Substitutions in a helical minibinder against an ABM domain-containing protein

The target was an ABM domain-containing protein from Actinomycetes, with the sequence: MTVEYIRYRIAEPDRRTAFEKAYAAAASHLYAAPQCLAYELSRGVEEPERYVLRIEWSSVHDHEQGFRHGPHFPPFLAEIRPYAGDVEEMTHYERTLVVDKRRM

The starting design was a minibinder of 74 residues, with the sequence: MTAAEARARILRLIVRKKQLLNQMKREPDTPGGDAAILEIYDAVAAIAKLEAYLSPGQRRELRAIDRRVHNAGQ

Backbone model:
Amino acid sequence: MTVEYIRYRIAEPDRRTAFEKAYAAAASHLYAAPQCLAYELSRGVEEPERYVLRIEWSSVHDHEQGFRHGPHFPPFLAEIRPYAGDVEEMTHYERTLVVDKRRM
Amino acid sequence: MTAAEARARILRLIVRKKQLLNQMKREPDTPGGDAAILEIYDAVAAIAKLEAYLSPGQRRELRAIDRRVHNAGQ
Repeated sequence: MTVEYIRYRIAEPDRRTAFEKAYAAAASHLYAAPQCLAYELSRGVEEPERYVLRIEWSSVHDHEQGFRHGPHFPPFLAEIRPYAGDVEEMTHYERTLVVDKRRM
Repeated sequence: MTAAEARARILRLIVRKKQLLNQMKREPDTPGGDAAILEIYDAVAAIAKLEAYLSPGQRRELRAIDRRVHNAGQ
């Protein structure tokens, strides 16, 4: 399982609500994609112009070959197209076993 | 790969990203515009991989350059 972080900077305050709504609309296409296990969009507290999208993919292969070449990617992209230029960083991590401390 | 080689490749990707952003603005909602968006995201991902060869200071320098290039002509 691979975790992807996509970091955005939405410099203009009047674009931020629209950005959040665009990702809410795009979320249906992530939900429809079996390769996407979870997603979360968070707004920076210290830097409210910045957001991080966290997406859990079944694997790097399923993300890059399954989702990006699959039927749900074009409609997902269409929803977020106005914000493609606001992407600052996109990185991938492997989730460790250190998760969900409350189950301990 | 060396830090100098990684830096050079990142600089080319930064310039390419700006070119793609300008293309996307000229050709919205077209196959060319959609392809440009994909290539922008691929470039961002490629930069992240190349930053592995760089010190924190080198990464900060390149990110500042990226921001200046992004804002140019706006």

The site on the target had two adjoining parts. Its helical part presented the nonpolar side chains of F73, L77 and I80, the small residues A84 and G85, and the positive charges of R68 and R81. From there, V87 in a loop led to a strand carrying E88, E89, M90 and T91, with another strand residue, R50, nearby. The binder met this surface mainly with its second helix, while its first and third helices and a loop supplied further contacts.

Nothing was tested in the laboratory, and every structure and effect on binding described here was predicted by a model. Each variant was made from the best design available at that point, called the parent, and was compared with it.

The L21S variant was predicted to bind less tightly than its parent, the starting design. L21, in the binder's first helix, had rested against target G85. Glycine has no side chain, so it leaves a patch of backbone that a leucine can cover. The serine variant could not be placed on the target with confidence, leaving its contacts unknown, but a short polar side chain would plausibly cover that patch poorly. Leucine was retained.

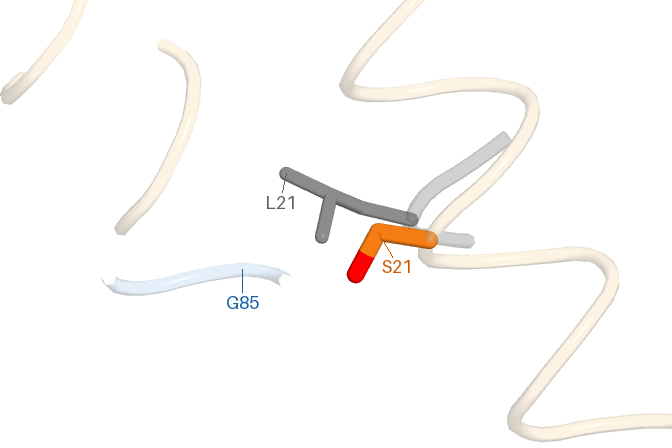
The binder mutation L21S beside target G85, with the old side chain in gray, the new one in orange and the target in blue. Dashes in these pictures mark polar contacts in a single prediction; a bond that most other predictions lack is treated as absent in the text.

In the computational screen, R63Y weakened predicted binding and was set aside. R63, in the binder's third helix, had formed a salt bridge with target E89. Tyrosine replaced a flexible, positively charged side chain with a neutral aromatic ring. No reliable arrangement of the complex emerged, so this variant alone could not show whether the cost came from removing the charge or from adding the ring.

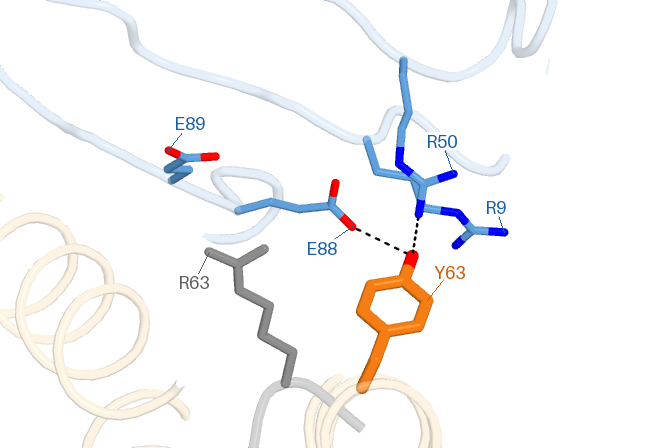
The binder mutation R63Y with target R9, R50, E88 and E89.

Compared with the parent, the L38Y variant ranked lower for computed binding. L38, in the binder's second helix, had packed against target F73. Two aromatic rings can pair well, but tyrosine needs more room than leucine and carries a hydroxyl that is costly to bury without a partner. Either feature may have mattered, although the modelled complex was too uncertain to tell. Position 38 remained leucine.

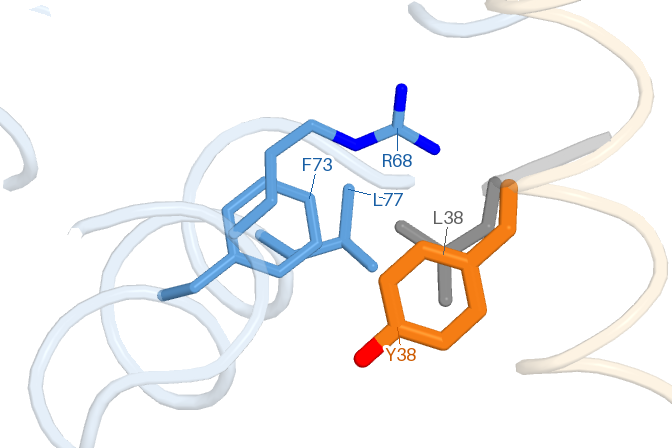
The binder mutation L38Y with target R68, F73 and L77.

In the calculations, V44W appeared to compromise binding, and it was not kept. V44, further along the binder's second helix, had fitted against target V87, E89 and M90. The model gave no dependable placement for the tryptophan variant. A reasonable inference was that the large indole ring could not be accommodated where a compact valine had sat against the target's loop and strand.

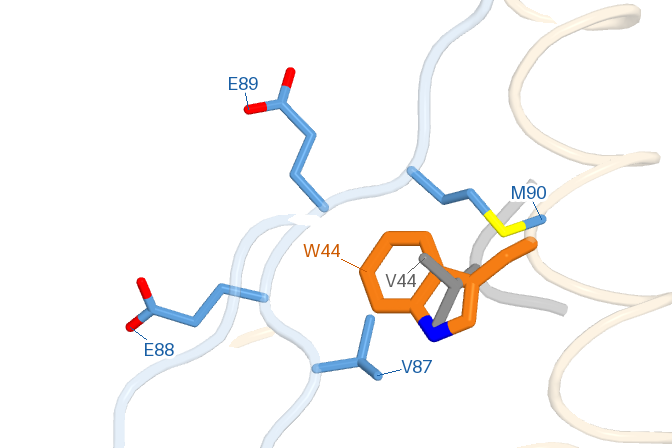
The binder mutation V44W with target V87, E88, E89 and M90.

With A48I, predicted affinity decreased relative to the parent. A48, in the binder's second helix, had only grazed target M90 and T91. Such light contact can mean that there is a gap to fill, but it can also mean that only a methyl group fits. The outcome was consistent with a lack of room for branched isoleucine, though there was no trustworthy structure to confirm it. Alanine stayed.

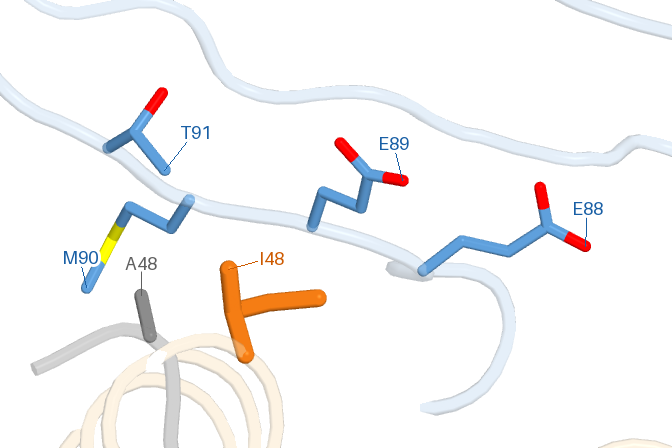
The binder mutation A48I with target E88, E89, M90 and T91.

The model classed R63E as roughly neutral for affinity. The salt bridge from the binder's third helix to target E89 disappeared, and the glutamate made no lasting contact with the target. Elsewhere, binder M24, L38 and A45 gained packing against target R81, R68 and M90, respectively. Either the bridge was worth little or the new packing offset its loss. Since even a charge reversal was tolerated, loss of charge alone seemed unlikely to explain the R63Y result. The starting design remained the parent.

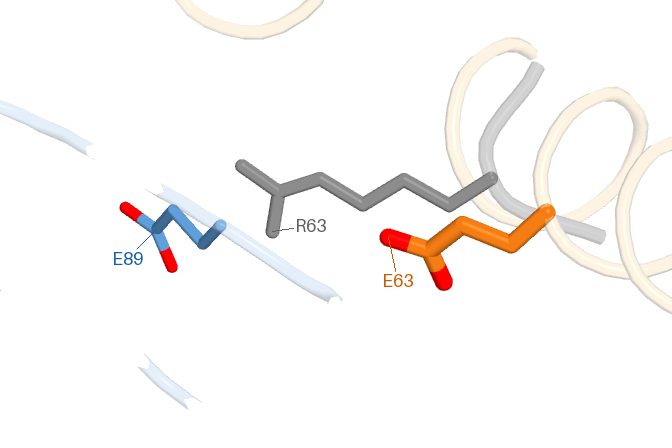
The binder mutation R63E with target E89.

The Y41W variant was predicted to bind far more tightly than the parent. Y41, in the middle of the binder's second helix, had formed a hydrogen bond with target Y8 and packed against target I80, A84, V87 and M90. Tryptophan kept that packing, extended it to target F73 and L77, and exchanged the bond to Y8 for one to the backbone of target A84. Its broad ring probably filled this nonpolar surface more completely, while its ring NH offered a donor suited to a backbone carbonyl. These gains apparently outweighed the loss of packing between binder M24 and target A84, and between binder V44 and target V87. This variant became the parent.

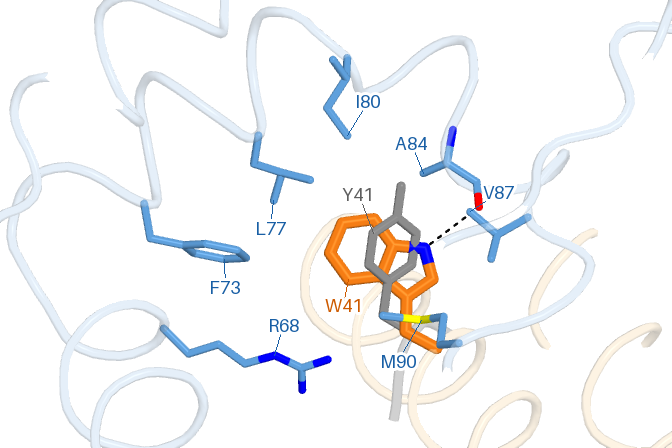
The binder mutation Y41W with target R68, F73, L77, I80, A84, V87 and M90.

Screened on this background, D29G was predicted to strengthen binding. D29, in the loop between the binder's first and second helices, had formed a salt bridge with target R81, which the glycine scarcely touched. The contacts did not explain the gain. Glycine may have let the loop adopt an easier conformation, and the bridge may have been dispensable because binder D34 also paired with R81. The mutation was carried forward, making Y41W+D29G the parent.

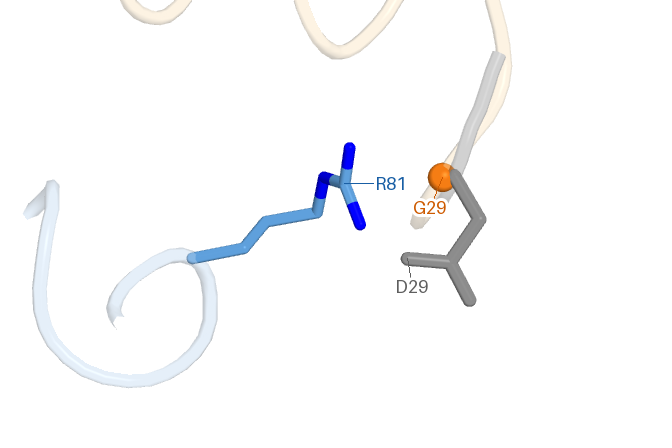
The binder mutation D29G with target R81.

Set against that parent, the R63K variant ranked about equally for modelled binding. By this stage, R63 in the binder's third helix only brushed target E89, and the lysine found no steady partner on the target. Exchanging one positive side chain for another at such a loosely engaged position would be expected to matter little. Arginine was retained.

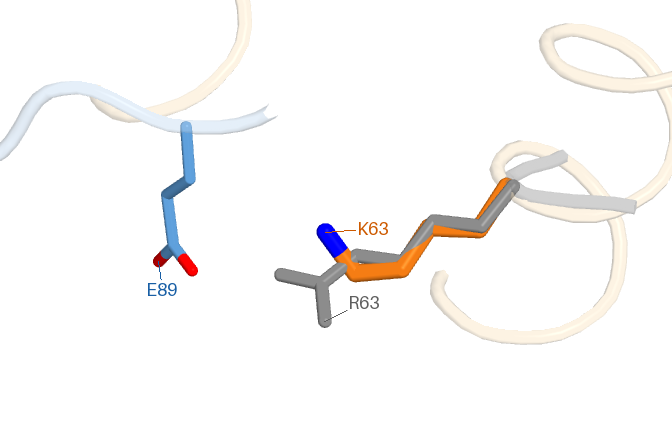
The binder mutation R63K with target E89.

According to the model, D34E appeared to compromise binding severely, and it was discarded. D34, early in the binder's second helix, had packed against target L77 and formed a salt bridge with target R81. Glutamate made both contacts too. The only other change was that binder R67 no longer lay near the like charge of target R9, which should not have been harmful. The contacts therefore left the loss unexplained, though the extra methylene group may have forced a strained geometry on the bridge.

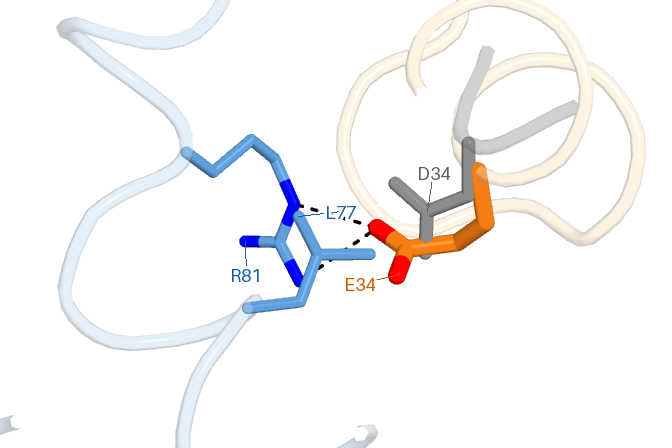
The binder mutation D34E with target L77 and R81.

With V44R, computed affinity fell far below that of the parent. The valine in the binder's second helix had packed against target E89 and M90. Arginine instead lay against target V87, E88 and M90 and formed hydrogen bonds to the backbone of V87 and E88, while binder H70 gained one to the backbone of target G85. However, binder W41 lost both its packing and its hydrogen bond with target A84, and binder I37 lost contact with target R81. The long side chain seemed to have won polar contacts by disturbing more valuable central ones, and it was not adopted.

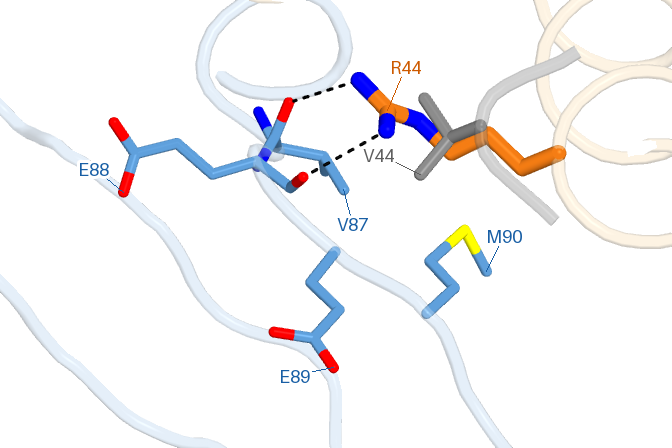
The binder mutation V44R with target V87, E88, E89 and M90.

A45S was classed as approximately neutral for predicted affinity. A45, in the binder's second helix, had made only glancing contact with target M90, and serine did the same. The added hydroxyl apparently found neither a partner nor an obstacle on the target. The parent was unchanged.

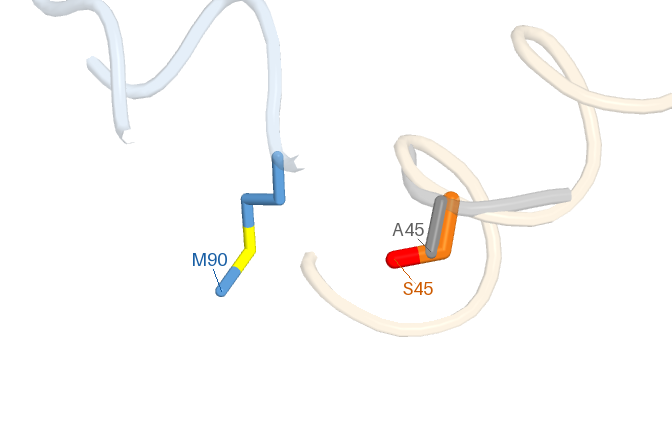
The binder mutation A45S with target M90.

The D34N variant was predicted to bind much less tightly than the parent. Asparagine preserved the packing of this second-helix position against target L77, but the salt bridge with target R81 became a hydrogen bond. Because asparagine is nearly the same size as aspartate, the comparison suggested that the negative charge mattered, while D34E had indicated that charge alone was insufficient. Aspartate was kept.

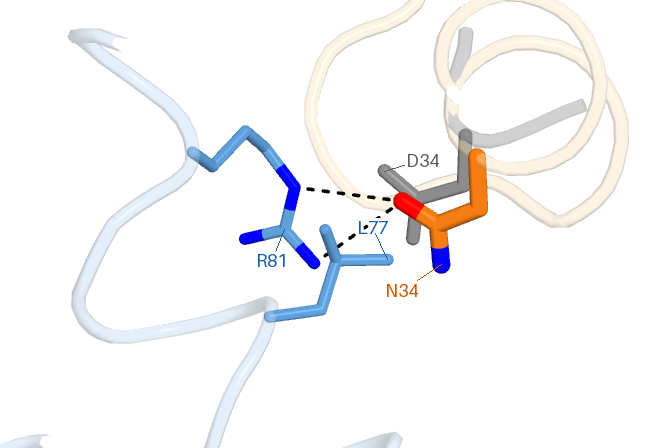
The binder mutation D34N with target L77 and R81.

In the screen, V44K was predicted to weaken binding greatly and was rejected. Lysine gave up the valine's packing against target E89 and M90, instead lying against target V87 and forming a hydrogen bond to its backbone. Binder W41 meanwhile lost its own contact with V87. Tryptophan, arginine and lysine had all fared worse at this second-helix position, so excess size was a more economical explanation than positive charge alone.

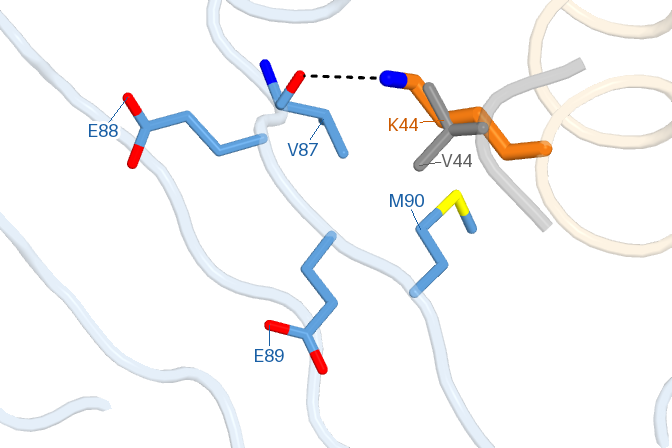
The binder mutation V44K with target V87, E88, E89 and M90.

Relative to the parent, the D34T variant ranked far lower for predicted binding and was dropped. Threonine still packed against target L77 but, like asparagine, offered target R81 a hydrogen bond in place of a salt bridge. Taken together, the replacements at binder position 34 suggested a need for both a negative charge and the short reach of aspartate.

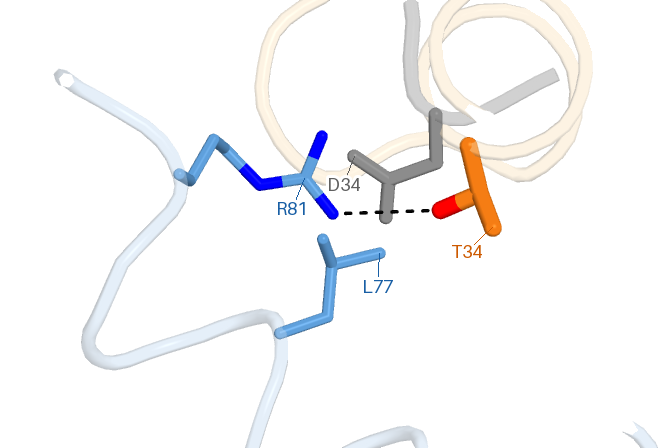
The binder mutation D34T with target L77 and R81.

In the calculations, H70Q appeared to impair binding. H70, in the binder's third helix, had been in marginal contact with target G85, and so was the glutamine. Nothing in the contacts accounted for the difference, although the histidine ring may have helped the binder's own packing. Histidine remained in place.

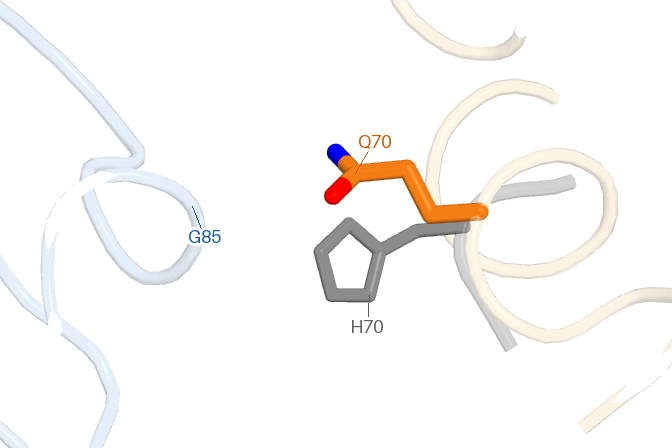
The binder mutation H70Q with target G85.

With I40F, predicted affinity increased relative to the parent. I40, in the binder's second helix, had made no persistent contact with the target, whereas phenylalanine reached target G85. A flat ring is well suited to lying over the exposed backbone of a glycine, which probably contributed to the gain. Binder R63 also regained its salt bridge with target E89, although binder E51 brought a like charge close to that same glutamate. The mutation was kept.

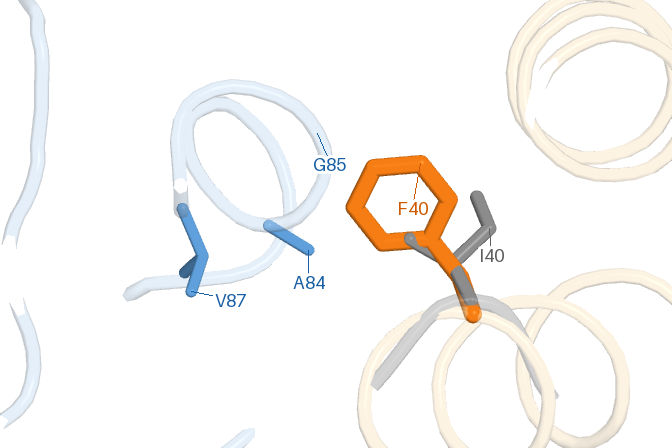
The binder mutation I40F with target A84, G85 and V87.

The best design overall was D29G+I40F+Y41W. It was predicted to bind far better than the starting design, and its interface was modelled with confidence. Its sequence was: MTAAEARARILRLIVRKKQLLNQMKREPGTPGGDAAILEFWDAVAAIAKLEAYLSPGQRRELRAIDRRVHNAGQ

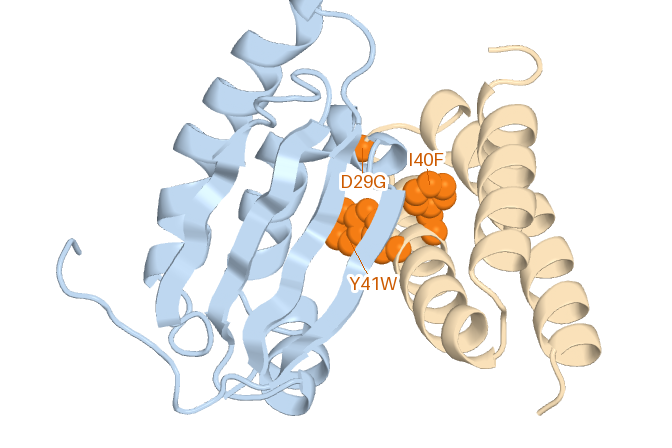
The whole final complex, with the target in pale blue, the binder in pale orange and the side chains that differ from the start as orange spheres.

Against this target, the predictions favored a nonpolar core on the binder's second helix, centered on a tryptophan at position 41 that spanned target F73, L77, I80, A84, V87 and M90 and bonded to the backbone of A84. Around it, they favored leucine at 21 and phenylalanine at 40 over target G85, leucine at 38 against target F73, and a compact valine at 44 against the target strand. The key charged position was 34, where only aspartate, among the residues tried, suited target R81. Binder I37 added packing and binder D42 paired with target R68, but neither was varied.

The predictions also preferred glycine to aspartate at binder position 29 and histidine to glutamine at 70, and they tolerated serine at 45 and either charge at 63. They disfavored larger side chains at 44 and 48, serine at 21, tyrosine at 38 or 63, and a longer or uncharged residue at 34. New hydrogen bonds did not improve predicted binding when they came at the expense of the contacts made by binder W41.